Antibody edits against sirohydrochlorin cobaltochelatase

The target is sirohydrochlorin cobaltochelatase from Saccharolobus islandicus. The site spans two helices, a strand and nearby loops, and the binder is an antibody Fv. All complexes here are computer models, and all outcomes are predictions drawn from them, not measurements.

Target: MLGVLLVLHGSKIPEWKDVGIKYAEYLSRYFNLVEFGFLEFNKPTLSEALSNLLAKGANKIVVVPLLFATGTHFKRDIPRLLGIDGDEKKIQYMGKEIEIIIADPLGFDEKIGEVLVKRVNETYNKNY

Starting design: VH: EVQLVQSGAEVKKPGSSVKVSCKASGGTFDDYAFSWVRQAPGQGLEWMGVIYPNNGFTNYAQKFQGRVTITADESTSTAYMELSSLRSEDTAVYYCARSGGGGKPFDSWGQGTLVTVSS VL: NFMLTQPHSVSESPGKTVTISCTRSSGDISTIFVQWYQQRPGSAPTTVIYEPSKRPSGVPDRFSGSIDSSSNSASLTISGLKTEDEADYYCQSYDLFSNYYVFGGGTKLTVL

The two are predicted to dock like this:
Amino acid sequence: MLGVLLVLHGSKIPEWKDVGIKYAEYLSRYFNLVEFGFLEFNKPTLSEALSNLLAKGANKIVVVPLLFATGTHFKRDIPRLLGIDGDEKKIQYMGKEIEIIIADPLGFDEKIGEVLVKRVNETYNKNY
Amino acid sequence: EVQLVQSGAEVKKPGSSVKVSCKASGGTFDDYAFSWVRQAPGQGLEWMGVIYPNNGFTNYAQKFQGRVTITADESTSTAYMELSSLRSEDTAVYYCARSGGGGKPFDSWGQGTLVTVSS
Amino acid sequence: NFMLTQPHSVSESPGKTVTISCTRSSGDISTIFVQWYQQRPGSAPTTVIYEPSKRPSGVPDRFSGSIDSSSNSASLTISGLKTEDEADYYCQSYDLFSNYYVFGGGTKLTVL
């Protein structure tokens, strides 16, 4: 059964958590098992979110970073916090083999570009 | 098209247990979630819990935690709901319903099973 | 953990249009799917709208679903109202945090 693990950076500012929760709810429209976890500052941690997916019976996990680009923390921190050694894509959980694959960050996407254009137009139209 | 056929009506005494079955036919069983939803006379729909048959994961509404047990038998494509320590307020029609899980709709409903709890 | 609130009853004349609301108590209605079920007396519920504007095969196109972010609600709209539409209607969604399925309290539609 496929599990989706949404990764959020986290923030001391509460607003970021609420935005992340909305994206997790959006994913849960399409996928049966969805958890979210934070790299810093907020609960649940990434490790806690993974444990929840495993307890729900996920055996194939796609880790989806809500991040725009790769960085040192992204390439090292996500695998380390998930307990994945380097290039390994598999872990053991209660005698079962679990496959974990980390998706690329968002990067450039035309749909994201469309949101940026919308924000410019809305702000311009209200103020000028 | 999937059909969900439930076991027949039951009359029970307070303090006893009831086990209702829900057999799926004409579709796949293992890839779906099965929920139990009850409706007391003149009342709305009340979700009780869910099972995912392929891994046995269950989740129960807090109100029923400790009294409800939901199970599945993949070999017979049958889900079960057992409610223990029955009271008069447990008198209701009990439905099974299938979904793809998460935010996906209940796409098939059983015919309902009337459980009457009376002294 | 959120609730879905529906009016207890609505009524309207044949041929007219009725709208049944389903308001989310907390969080944003636009981030979740909302389903609508029709239940006639003595029968199991059936899906009339899902995700929150799609119709299953066999449901007349006079049934439609929508969401309104400003009121934080979903709506079921039935146009060209027929006496056969007289039923109870329930909205339903899914709570990611509890992993519970959430039903509204139900709305009795009377066709006068």

Binder residues carry H: for the heavy chain or L: for the light chain, and target residues have no prefix. Numbering is sequential along each chain. Each trial edits the current lead, initially the starting design.

Trial 1. H:Asn55 hydrogen-bonds to the Lys56 backbone, and H:Gly101 grazes Asn32. Where does H:Asn55Ser + H:Gly101Phe stand relative to the starting design?

Result: Ahead in predicted binding, and it becomes the current lead. The serine bonds to the backbones of both Ala55 and Lys56, while the phenylalanine rests on Met1 and H:Tyr52 moves from Met1 to Lys56. Either edit could explain the gain.

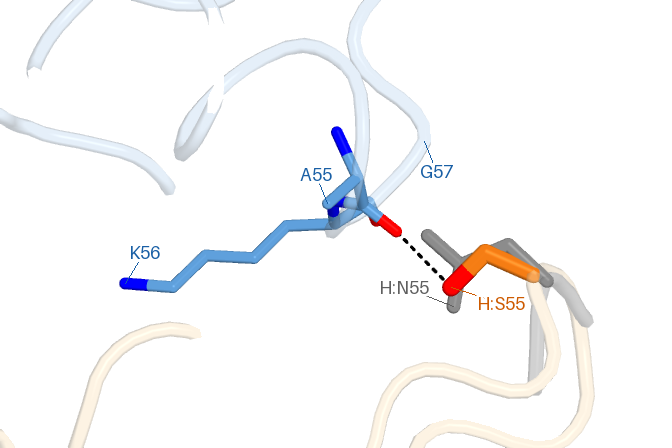
H:Asn55Ser beside Ala55, Lys56 and Gly57, with the old side chain overlaid in gray, the new one orange and target residues blue. Dashes in these pictures mark polar contacts in a single prediction; the text follows the consensus of the predictions, so the two can differ.

Trial 2. H:Ser55 is now in place, and in CDR-L3, L:Leu96 sits against Ala24, Glu25 and Phe36. Does L:Leu96Met outperform the current lead?

Result: No, it is predicted to underperform. Methionine keeps those neighbors and adds Val34, but H:Ser55 loses its bond to Ala55. Branched leucine may seat better between helix and strand than a longer, flexible chain.

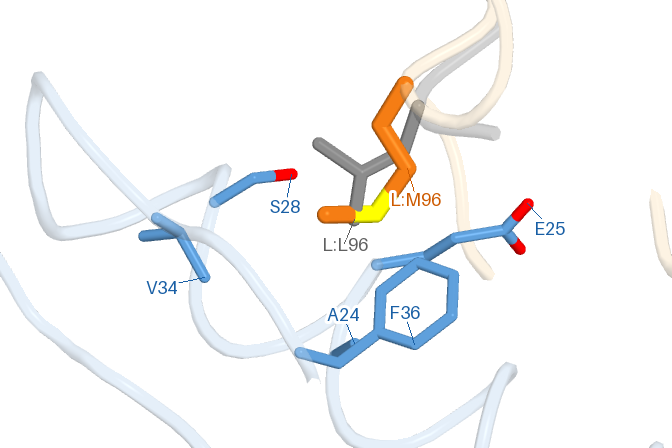
L:Leu96Met among Ala24, Glu25, Ser28, Val34 and Phe36.

Trial 3. In CDR-L1, L:Asp28 lies against Lys22. Is L:Asp28Trp likely to harm binding?

Result: No, a slight benefit is predicted, and the edit is kept. Tryptophan spreads across Glu15, Asp18, Val19 and Lys22. Loss of the salt bridge between L:Arg24 and Glu25 may offset part of that extra coverage.

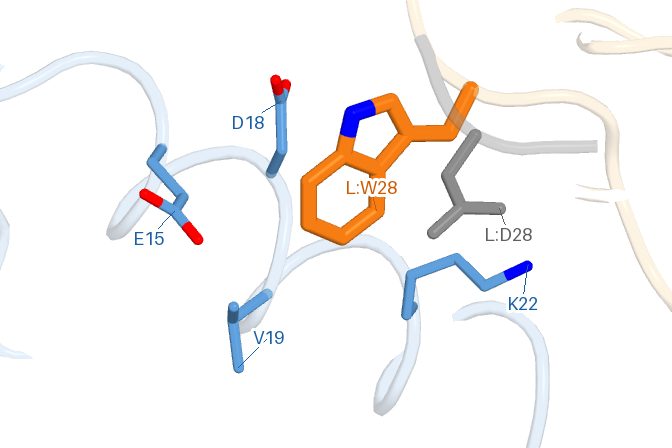
L:Asp28Trp with Glu15, Asp18, Val19 and Lys22.

Trial 4. L:Leu96 still touches Ala24, Glu25 and Phe36. What does L:Leu96Trp do to affinity?

Result: It lowers predicted affinity sharply. Tryptophan retains Ala24 and Phe36 but loses Glu25, and CDR-L1 gives up hydrogen bonds to Lys22 and Glu25. The double ring is probably too bulky to fit without disturbing that neighboring loop.

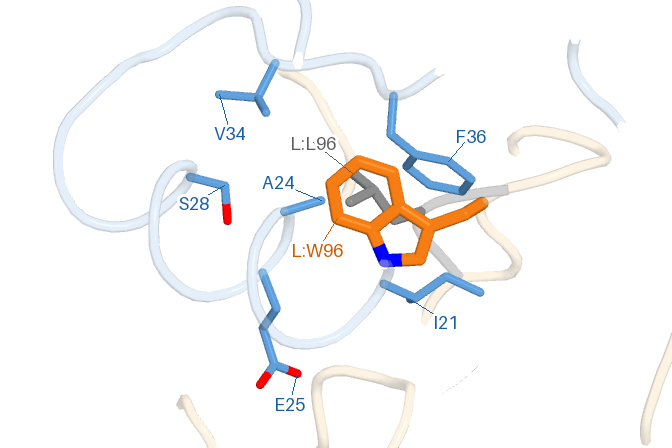
L:Leu96Trp among Ile21, Ala24, Glu25, Val34 and Phe36.

Trial 5. In CDR-H2, H:Asn54 only brushes Met1 and Lys56. How would H:Asn54Val change engagement with the target?

Result: It weakens modelled engagement. Valine makes only marginal contact with Lys96, so its own contacts explain little. Asparagine may support a loop turn that a beta-branched residue adopts less easily.

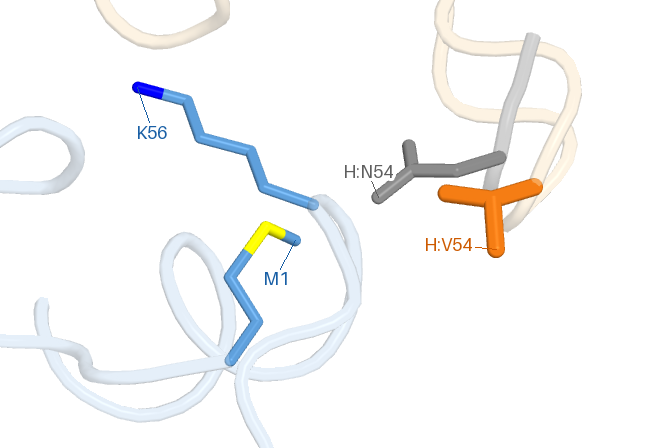
H:Asn54Val with Met1 and Lys56.

Trial 6. H:Gly102 grazes Asn32, while L:Leu96 contacts Ala24, Glu25 and Phe36. Where does H:Gly102Tyr + L:Leu96Tyr stand relative to the current lead?

Result: Far behind in predicted binding. The model cannot place this binder reliably, so no new contacts can be read. Crowding at L:96 would agree with the tryptophan trial, but replacing a flexible glycine could also contribute.

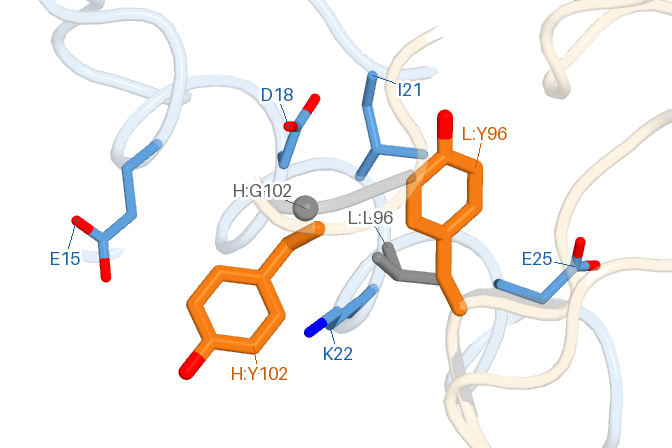
H:Gly102Tyr + L:Leu96Tyr, drawn with Glu15, Asp18, Ile21, Lys22 and Glu25.

Trial 7. H:Tyr52 touches Lys56, H:Phe57 touches Ala55 and Lys56, L:Trp28 covers the patch beside Lys22, and L:Phe97 meets Phe36 and Pro44. Does H:Tyr52Leu + H:Phe57Tyr + L:Trp28Asp + L:Phe97Leu outperform the current lead?

Result: No, predicted performance is about on par, and the current lead stays. Both heavy-chain replacements keep their partners, while both light-chain replacements make only faint contact. The returning salt bridge from L:Arg24 to Glu25 may compensate, though the individual effects cannot be separated.

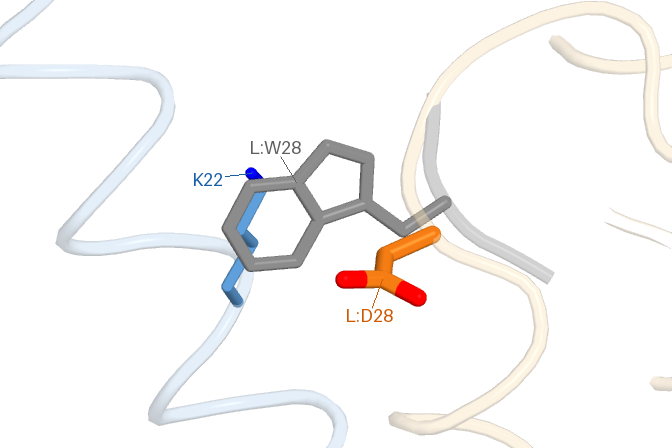
L:Trp28Asp beside Lys22.

Trial 8. In CDR-H3, H:Phe101 rests on Met1 and Leu33. Is H:Phe101Thr likely to harm binding?

Result: Yes, the predicted harm is large. Threonine reaches Met1 but not Leu33, and H:Ser55 and H:Phe57 lose their hold on Lys56. A large hydrophobic side chain here probably both covers this patch and steadies CDR-H2.

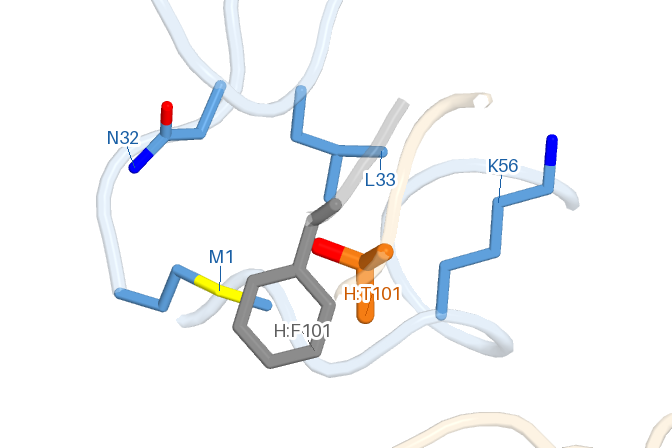
H:Phe101Thr with Met1, Asn32, Leu33 and Lys56.

Trial 9. H:Asn54 brushes Met1 and Lys56, H:Phe57 lies on Ala55 and Lys56, L:Trp28 covers the Lys22 patch, and L:Asn99 hydrogen-bonds to Lys56. What does H:Asn54Pro + H:Phe57Tyr + L:Trp28Asp + L:Asn99Asp do to affinity?

Result: It greatly lowers computed affinity. Proline has no stable target contact, and tyrosine keeps the old partners. L:Asp28 and L:Asp99 form salt bridges with Lys22 and Lys56 respectively, though L:Asp99 also approaches the negatively charged Glu35. That repulsion or a loop strained by proline could be responsible.

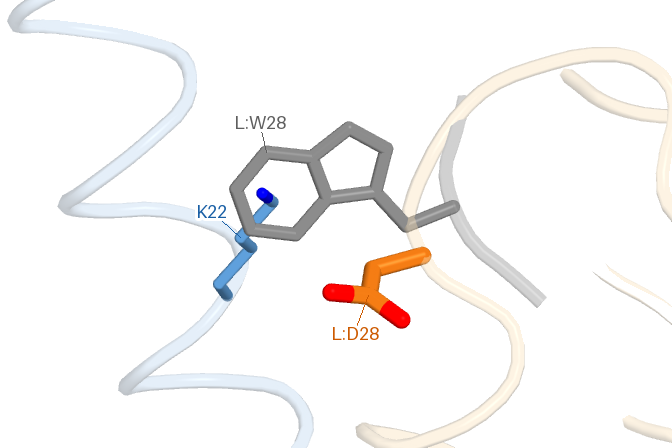
L:Trp28Asp shown against Lys22.

Trial 10. H:Phe57 and L:Asn99 still contact Lys56, L:Trp28 covers the Lys22 patch, and L:Phe97 meets Phe36 and Pro44. How would H:Phe57Tyr + L:Trp28Asp + L:Phe97Ile + L:Asn99Asp change engagement?

Result: It strengthens predicted engagement, and all four edits enter the current lead. Isoleucine settles on Ile21, and L:Asp99 pairs with Lys56 despite nearby Glu35. Tyrosine holds Ala55 and Lys56, L:Asp28 touches Lys22, and L:Arg24 regains its bridge to Glu25. Three edits are shared with trial 9, so the contrast points to harm from proline, benefit from isoleucine, or both.

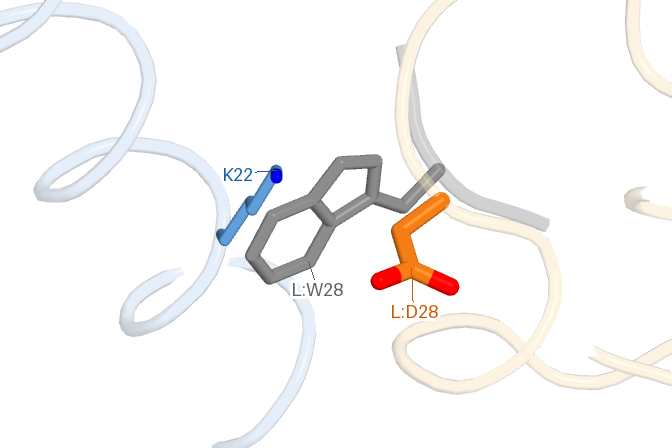
L:Trp28Asp next to Lys22.

Trial 11. H:Asn54 grazes Met1, H:Gly102 grazes Asn32 and Leu33, L:Ile97 sits on Ile21, and L:Asp99 pairs with Lys56. Where does H:Asn54Val + H:Gly102Asn + L:Ile97Leu + L:Asp99Ser stand relative to the current lead?

Result: Behind in modelled binding. H:Asn102 touches Leu33 and bonds to Lys56 and the Val34 backbone, but leucine trades Ile21 for Phe36, and serine reduces the salt bridge to a hydrogen bond. The valine, again hardly in contact, is a plausible contributor because it was unfavorable alone.

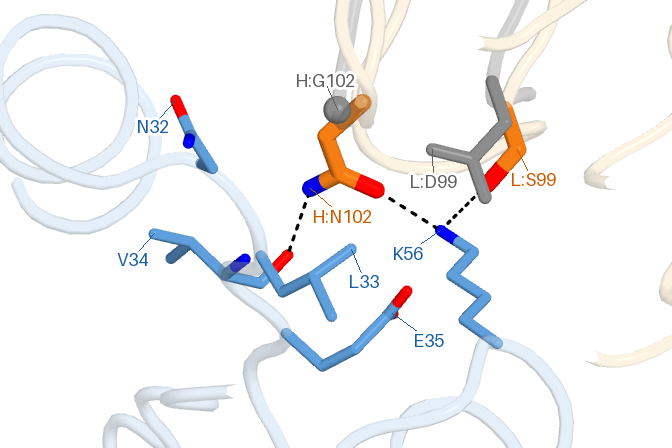
H:Gly102Asn + L:Asp99Ser with Asn32, Leu33, Val34, Glu35 and Lys56.

Trial 12. In CDR-H1, H:Ala33 makes no consistent contact with the target. Does H:Ala33Ser outperform the current lead?

Result: No, it is predicted to underperform slightly. Serine also lacks a lasting target partner, and the contacts do not explain the small drop.

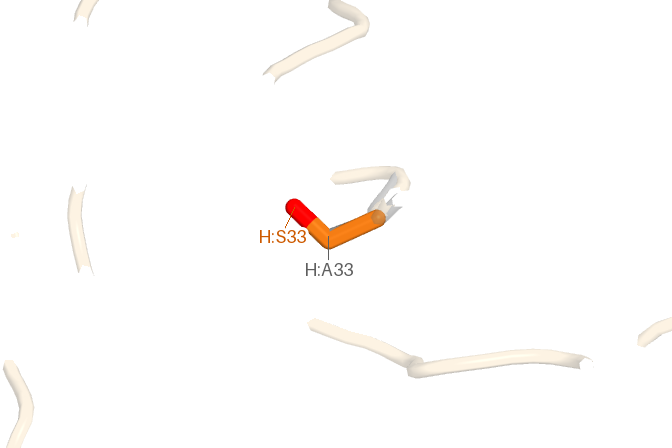
H:Ala33Ser, with no target residue near enough to draw.

Trial 13. L:Pro52 has no regular target partner, while L:Leu96 sits against Ala24, Glu25 and Phe36. Is L:Pro52Asp + L:Leu96Phe likely to harm binding?

Result: Yes, harm is predicted. Aspartate just reaches Arg29. Phenylalanine adds Ser28 and Val34 to leucine's partners, but L:Ile32 comes off Glu25. Neither edit is isolated, although a poorer fit at L:96 would match the other replacements there.

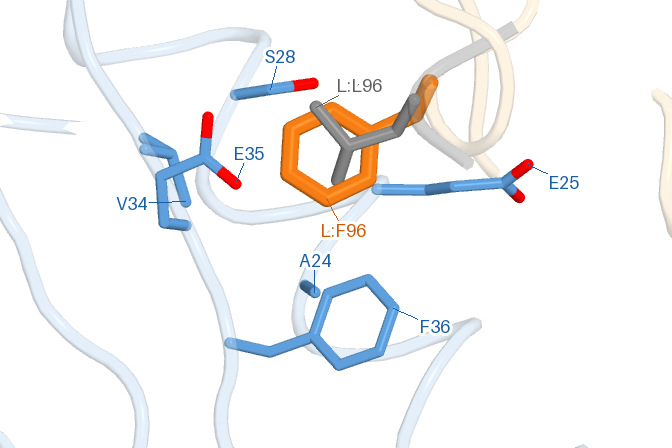
L:Leu96Phe among Ala24, Glu25, Ser28, Val34 and Phe36.

Trial 14. H:Lys104 hydrogen-bonds to the backbones of Ser28 and Phe31 and lies along Asn32. What does H:Lys104Ile do to affinity?

Result: It lowers expected affinity. Isoleucine loses both bonds and only skims Asn32. The backbone carbonyls near this helix end probably favor a long, positively charged donor, a role that a hydrocarbon side chain cannot fill.

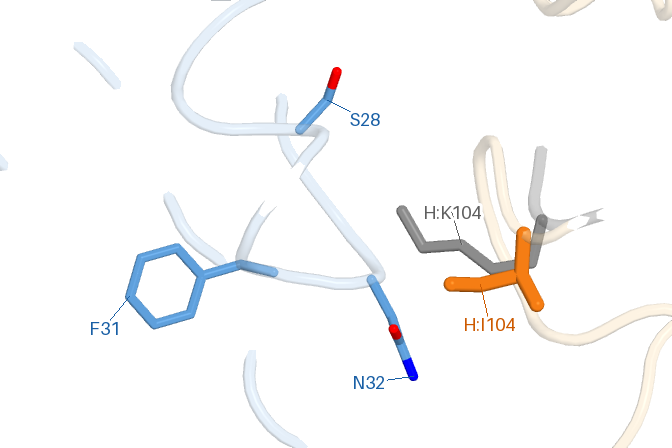
H:Lys104Ile with Ser28, Phe31 and Asn32.

Trial 15. H:Tyr52 leans on Lys56. How would H:Tyr52Trp change engagement?

Result: It greatly weakens predicted engagement. Tryptophan contacts Met1, Asn32 and Leu33 instead, and the binder shifts on the target. H:Phe101 loses Met1, and H:Lys104 loses both backbone bonds. The larger ring appears to compete for surface that CDR-H3 already uses.

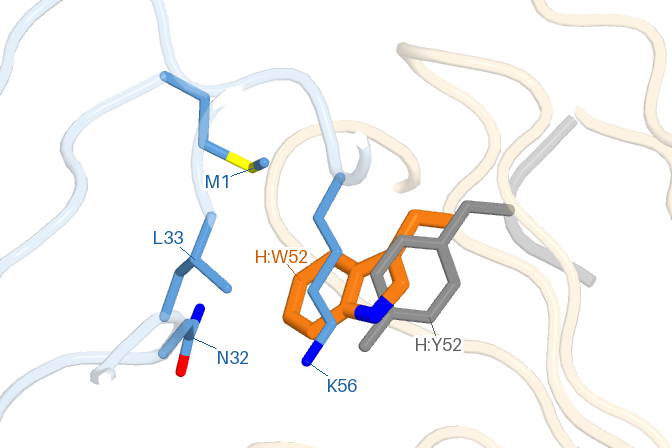
H:Tyr52Trp with Met1, Asn32, Leu33 and Lys56.

The best design overall comes from trial 10. Its interface is modelled with confidence, and its predicted binding is far better than that of the start. It carries H:Asn55Ser + H:Phe57Tyr + H:Gly101Phe + L:Phe97Ile + L:Asn99Asp, with L:28 back at its original aspartate.

Final design: VH: EVQLVQSGAEVKKPGSSVKVSCKASGGTFDDYAFSWVRQAPGQGLEWMGVIYPNSGYTNYAQKFQGRVTITADESTSTAYMELSSLRSEDTAVYYCARSGFGGKPFDSWGQGTLVTVSS VL: NFMLTQPHSVSESPGKTVTISCTRSSGDISTIFVQWYQQRPGSAPTTVIYEPSKRPSGVPDRFSGSIDSSSNSASLTISGLKTEDEADYYCQSYDLISDYYVFGGGTKLTVL

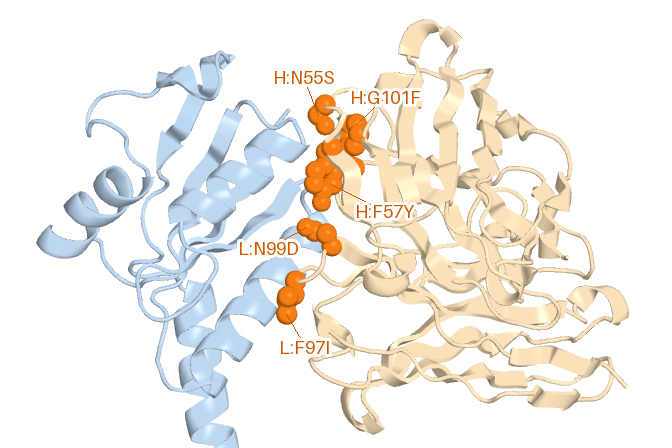
The final complex, with the target pale blue, the binder pale orange and side chains that differ from the start as orange spheres.

The predictions most clearly favor three side chains, each tested alone: a large hydrophobic phenylalanine at H:101 against Met1, a lysine at H:104 donating to the Ser28 and Phe31 backbones, and a leucine at L:96 among Ala24, Glu25 and Phe36.

Around Lys56, they favor tyrosines at H:52 and H:57, a small hydrogen-bonding serine at H:55 and an aspartate at L:99, together with isoleucine at L:97 on Ile21. Most of these are supported only in combination. CDR-L1 completes the interface along Lys22, Glu25 and Arg29, where tryptophan at L:28 offers a slight gain but is dispensable.

The predictions argue against longer or bulkier residues at L:96, tryptophan at H:52, and valine or possibly proline in place of H:Asn54. Added contacts tend not to improve predicted binding when they unseat a neighboring loop.